# Substitutions in a minibinder against an SMI1/KNR4 family protein

The target is an SMI1/KNR4 family protein from Actinomycetes.

Target sequence: MSSRLEKKGHDVPERNSWPVVLGLTIKAKLVLQERDLEDADDDTFPRFKLSPEELHALESELGEPFPQEFRDFLLHANGWEGVYYDLDLFGSPELQGAGRWRIAQELLDVYTSEGVMERLDLDPRGVIPVAAGDGNDLVLLIRRGWKHEGEVSWILGGEEFIRAEDYKDFVEFIMSQLQL

Starting binder: MKKRRKRLKKALKELLNVFGFENPDEIVEGIIARSDDDEDWTDEELLDAIFDLASSEDSFEEFLERYR

Backbone model:
Amino acid sequence: MSSRLEKKGHDVPERNSWPVVLGLTIKAKLVLQERDLEDADDDTFPRFKLSPEELHALESELGEPFPQEFRDFLLHANGWEGVYYDLDLFGSPELQGAGRWRIAQELLDVYTSEGVMERLDLDPRGVIPVAAGDGNDLVLLIRRGWKHEGEVSWILGGEEFIRAEDYKDFVEFIMSQLQL
Amino acid sequence: MKKRRKRLKKALKELLNVFGFENPDEIVEGIIARSDDDEDWTDEELLDAIFDLASSEDSFEEFLERYR
């Protein structure tokens, strides 16, 4: 009887794919909705993905390619309104000025004038809003070519709640919060 | 009149969309039909079935046979 071959992975755990991250988030929200009598988190779903051509057109219009994990997110989901309570993950409509884009830009201006950006070692020209709620939540992606490129800063009430290494880590954090 | 059932169908459909399946409605109806037969499947078990489908190279029909 031959011994079973044991396949060893890398010392670093493999990360979930985007379909898995998004799917587990959908599952977590469904489970929470069944249990939450206060109805604090509604059923919402990711928007249908961008094609590679649509993503390229968006990046050309905005004048820059996005950091890789945000590009990959858009190729699996073109945003997600209400992913976590009132927080919207931006897709192409918001990035082109719709939805909560204006509120996000206004909040970025406030945080810039109040010294929040300087305190976080972030340049306002080097970030792009990628999520926002209807209150004081602002989520910033550090642009390609800037210090901290690809990181995501979730600012709540003028304080950095979390700094994720990339957009996938940011969404995985949301998924983990929904599982509590 | 199962509002829970409608929400489940939508969640399953959007999960399949995220995984890139072309015929999500047909797959959802097949999964729901099996859960309605002789067994009470939880919503989580049905969602887990989609993850099994996404990780499998089996055809849709072979996938449904596993949930008999």

Every structure and binding outcome here comes from computation rather than experiment.

## L to H at position 15

Q: Should L to H at position 15 be considered a gain-of-binding mutant relative to the template (the best design so far, initially the starting binder)?

A: No, it is predicted to lose much of its binding. L15, in the binder's first helix, rests against target G23, whereas the mutant cannot be placed reliably. Glycine has no side chain, and the surface it exposes probably suits leucine better than a polar ring.

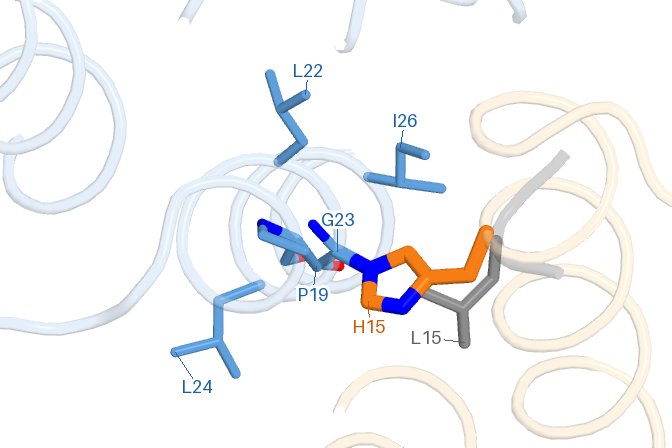
L to H at position 15 near target P19, L22, G23, L24 and I26, with the old side chain gray, the new one orange and target residues blue. Each close-up shows one of several predicted models, with close polar atoms joined by dashes; the text follows the consensus of the predictions, so the two can differ.

## D to I at position 43

Q: What impact does D to I at position 43 have on binding strength?

A: Predicted strength decreases. Binder D43, in the third helix, lies near the similarly charged target E34. Isoleucine would remove that repulsion, yet the mutant has no dependable pose. The contacts do not explain this loss.

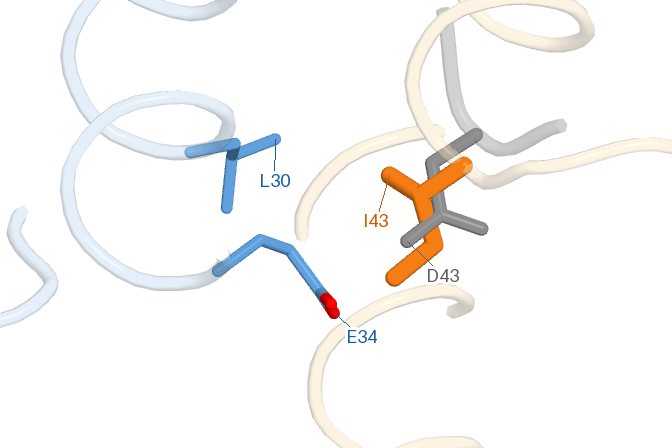
D to I at position 43, with target L30 and E34.

## D to M at position 48

Q: In what direction, if any, does D to M at position 48 move binding?

A: Steeply downward, in the prediction. D48, on the binder's third helix, forms a salt bridge with target K27. Uncharged methionine cannot replace that pairing, which may be why the modelled placement becomes uncertain.

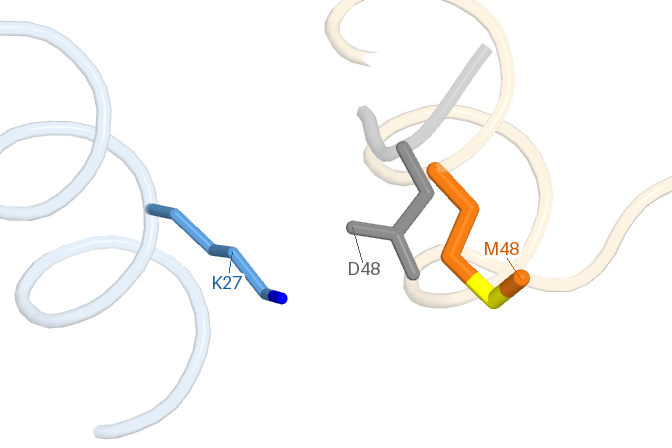
D to M at position 48, overlaid on the template's pose, with target K27.

## F to L at position 19

Q: Does F to L at position 19 improve binding, or is it a liability?

A: It is a major predicted liability. F19, in the binder's first helix, lies against target P19 and V20. Leucine is still hydrophobic but lacks the broad aromatic face that often pairs well with proline, a possible reason no convincing complex emerges.

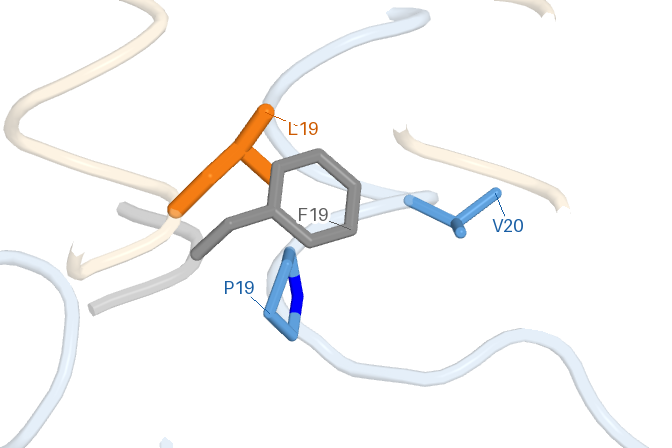
F to L at position 19, with target P19 and V20.

## F to M at position 19

Q: True or false: would F to M at position 19 outperform the template?

A: False, it is expected to fall far short. Methionine is long and flexible, but no clear pose preserves the packing on target P19 and V20. Together with the leucine result, this suggests that hydrophobicity alone is insufficient here.

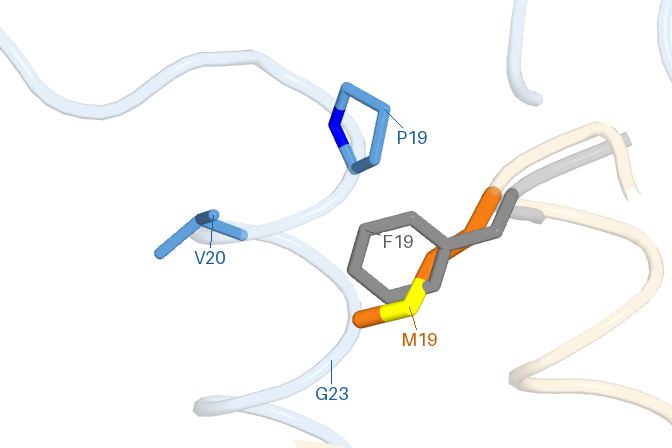
F to M at position 19, with target P19, V20 and G23.

## L to S at position 8

Q: Does L to S at position 8 count as a gain-of-binding mutant?

A: No, the predicted loss is large. Binder L8, in the first helix, only grazes target L30, yet serine leaves the pose unresolved. So light a contact hardly explains the result; leucine may instead help hold the binder's own fold together.

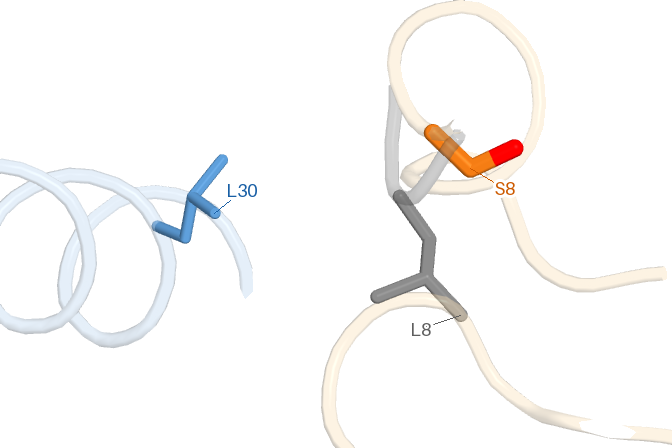
L to S at position 8, with target L30.

## F to Q at position 19

Q: How does F to Q at position 19 affect binding strength?

A: Computed strength decreases sharply. Glutamine offers a polar amide in place of the ring that covers nonpolar target P19 and V20, and the mutant has no trustworthy placement. Every replacement tried here lacks an aromatic ring, which points to that shape as the important feature.

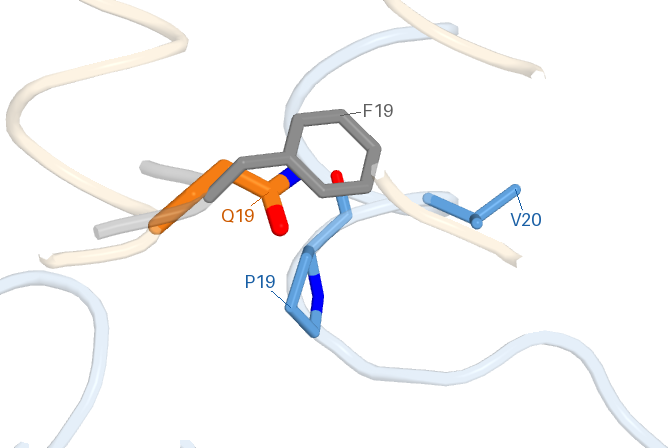
F to Q at position 19, with target P19 and V20.

## E to D at position 14

Q: Which way, if any, does E to D at position 14 move binding?

A: Far downward, according to the model. E14, in the binder's first helix, leans on F45 in a target loop; with aspartate, the pose is uncertain. The shorter side chain may hold its charge too close to this nonpolar surface, and aspartate is also less favorable in helices.

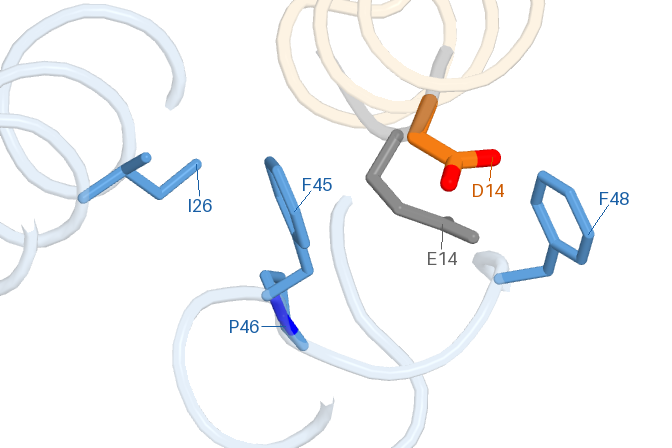
E to D at position 14, with target I26, F45, P46 and F48.

## E to Q at position 44

Q: Is E to Q at position 44 an improvement or a liability?

A: It is predicted to be a serious liability. Binder E44, in the third helix, has no consistent target contact in the template, and the mutant has no reliable pose. Its charge may help attract nearby target K27, but the template's contacts do not establish that.

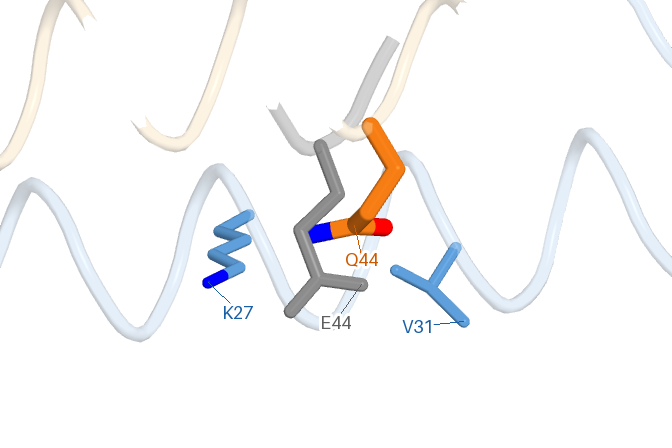
E to Q at position 44, with target K27 and V31.

## D to P at position 37

Q: True or false: would D to P at position 37 bind better than the template?

A: False, it is predicted to underperform. D37, in the binder's second helix, makes no lasting contact with the target, so the mutant's uncertain placement has no direct explanation at the interface. Proline restricts the backbone and might disturb the binder's shape.

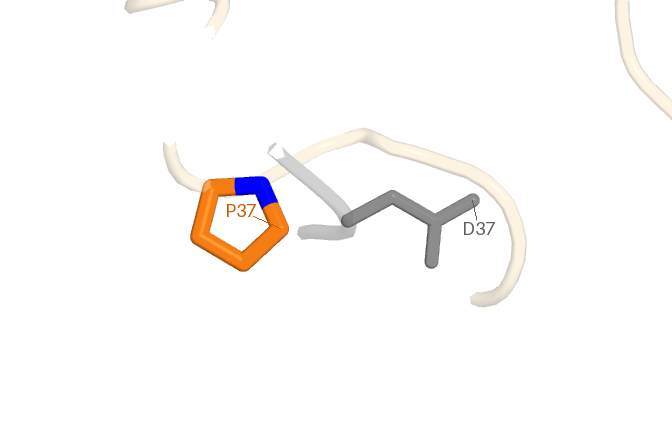
D to P at position 37, overlaid on the template's pose, with no target residue close enough to draw.

## R to N at position 7

Q: Should R to N at position 7 be considered a gain-of-binding mutant?

A: No, it loses predicted binding. R7, in the binder's first helix, brushes target L30, Q33 and D43, while the mutant settles into no clear pose. Asparagine lacks arginine's reach and positive charge, either of which could matter beside these residues.

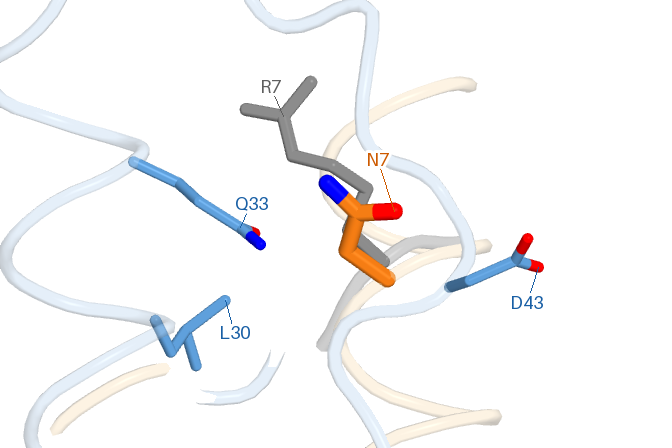
R to N at position 7, with target L30, Q33 and D43.

## L to Q at position 15

Q: What does L to Q at position 15 do to binding strength?

A: Modelled strength drops greatly. Leucine's contact with target G23 gives way to an uncertain pose. Flexible glutamine and rigid histidine both fare badly, suggesting that their shared polarity is the problem.

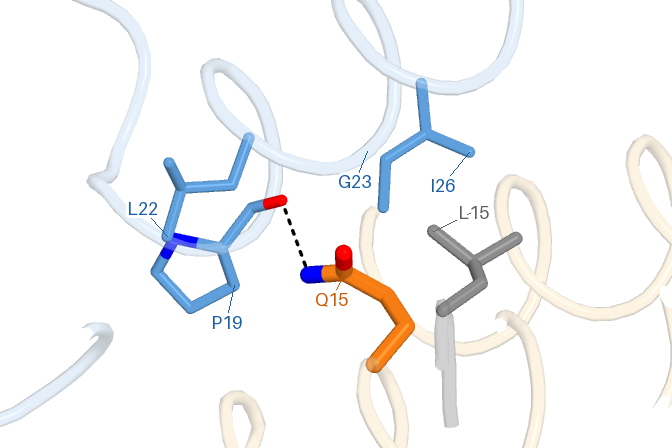
L to Q at position 15, with target P19, L22, G23 and I26.

## A to P at position 11

Q: In what direction, if any, does A to P at position 11 shift binding?

A: Downward, as predicted for this mutant. Both alanine and proline pack against target F45 from the binder's first helix. Elsewhere, binder N17 gains contact with target F48, but binder L47 loses its packing on target K27. Proline cannot donate a backbone hydrogen bond and may bend the helix, shifting the fit.

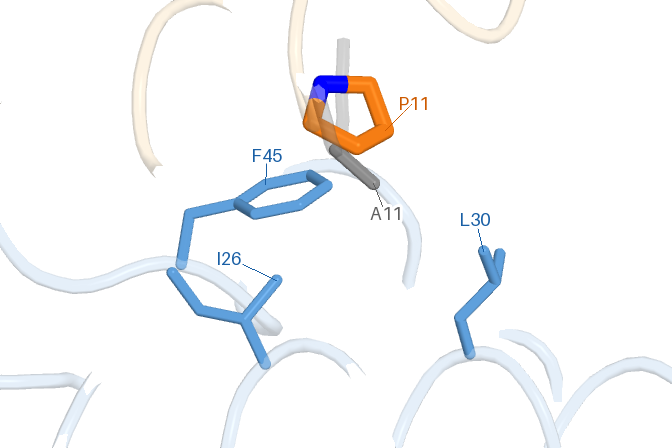
A to P at position 11, with target I26, L30 and F45.

## E to A at position 14

Q: Does E to A at position 14 improve binding, or is it a liability?

A: It improves predicted binding greatly, and the mutant becomes the template. Where glutamate lies against target F45, alanine sits against neighboring P46. Binder N17 and P24 now pack on target F48, and N17 also hydrogen-bonds to the backbone of target K49.

A small, uncharged, helix-favoring residue plausibly lets this loop settle against the binder. Shortening alone seems insufficient, since aspartate, which keeps the charge, does much worse.

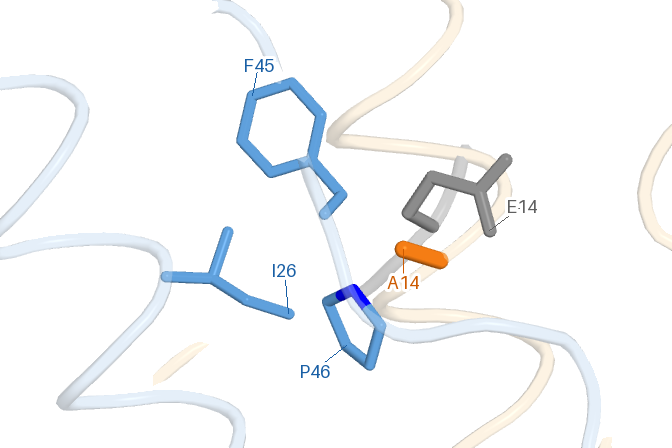
E to A at position 14, with target I26, F45 and P46.

## L to F at position 47

Q: True or false: would L to F at position 47 outperform the template, which now carries A14?

A: True, it is predicted to bind better, and this mutant becomes the template. In the previous template, L47 on the binder's third helix only skims target E34. Phenylalanine lies against target I26, K27 and L30, and binder E44 gains a salt bridge with K27.

The larger ring probably covers this stretch of target helix more fully. The gain comes even though binder R7 loses its packing on target Q33 and binder N17 loses its hydrogen bond to target K49.

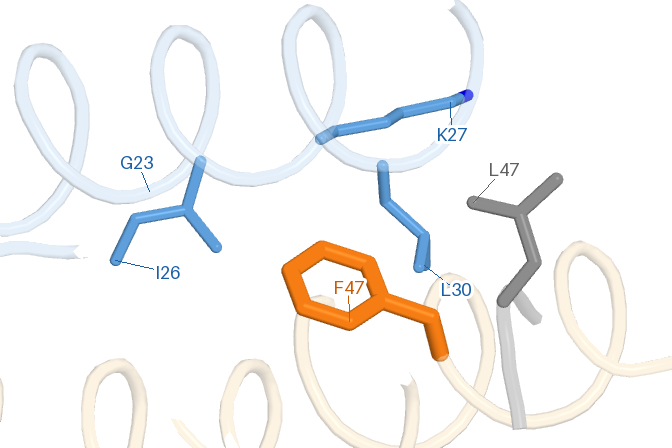
L to F at position 47, with the old binder overlaid on the new pose beside target G23, I26, K27 and L30.

## F to V at position 47

Q: Is F to V at position 47 a gain-of-binding mutant?

A: No, predicted binding falls steeply, so the template keeps F47. Valine still meets target K27 and L30 but no longer reaches I26. Binder P24 loses its packing on target F48, as does binder D48 on target K27.

Binder R7, L15 and F19 pick up contacts with target Q33, G23 and V20, respectively, without rescuing the mutant. Phenylalanine outdoes both leucine and valine, suggesting that this site rewards a large hydrophobic surface.

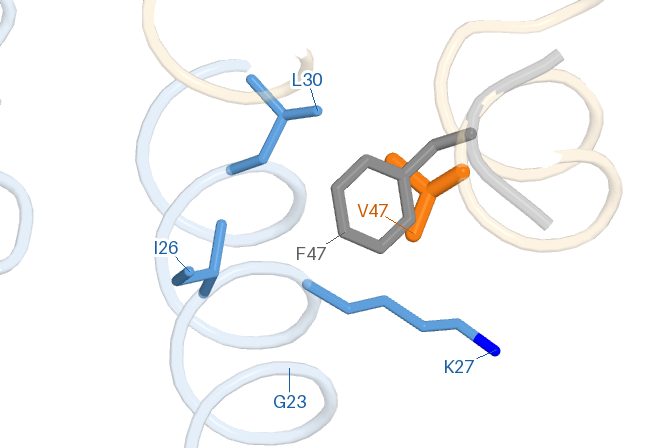
F to V at position 47, with target G23, I26, K27 and L30.

## The final design

The best design combines E to A at position 14 with L to F at position 47. It has a confidently modelled interface and is predicted to bind far better than the starting binder.

Final binder: MKKRRKRLKKALKALLNVFGFENPDEIVEGIIARSDDDEDWTDEELFDAIFDLASSEDSFEEFLERYR

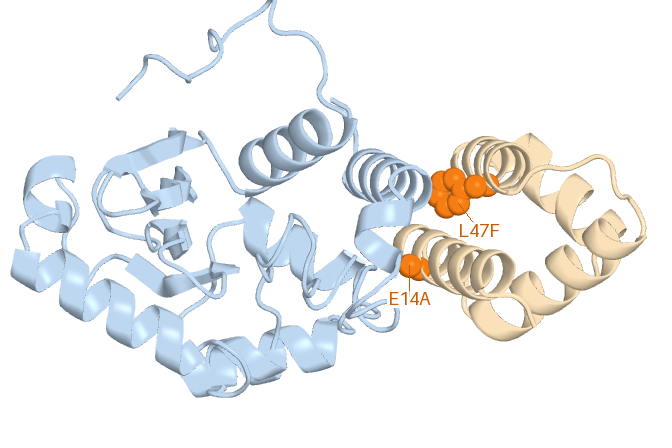
The whole final complex, with the target pale blue, the binder pale orange and side chains that differ from the start as orange spheres.

## What this target wants from a binder

Along the target's helical surface, the predictions favor hydrophobic coverage, especially aromatic rings at binder F47, against target I26, K27 and L30, and binder F19, against target P19. Binder position 15 favors leucine over the polar residues tried. Binder V18 packs on target P19 and L22, and binder F51 on target V20, G23 and L24, though neither is tested by substitution.

Beside the target's loop, they favor alanine at binder positions 11 and 14, against target F45 and P46. Binder R7 and K10 also lie against F45, while binder N17 and P24 meet target F48.

For charge, they favor acidic residues at binder positions 44 and 48, both paired with target K27. Binder K10 adds a salt bridge with target D41.

The predictions disfavor removing those acids, replacing the rings at positions 19 and 47, putting aspartate at 14, or introducing proline at 11 or 37. They also favor keeping binder R7, L8 and D43, a reminder that a residue with faint or apparently unfavorable contacts can still be costly to replace.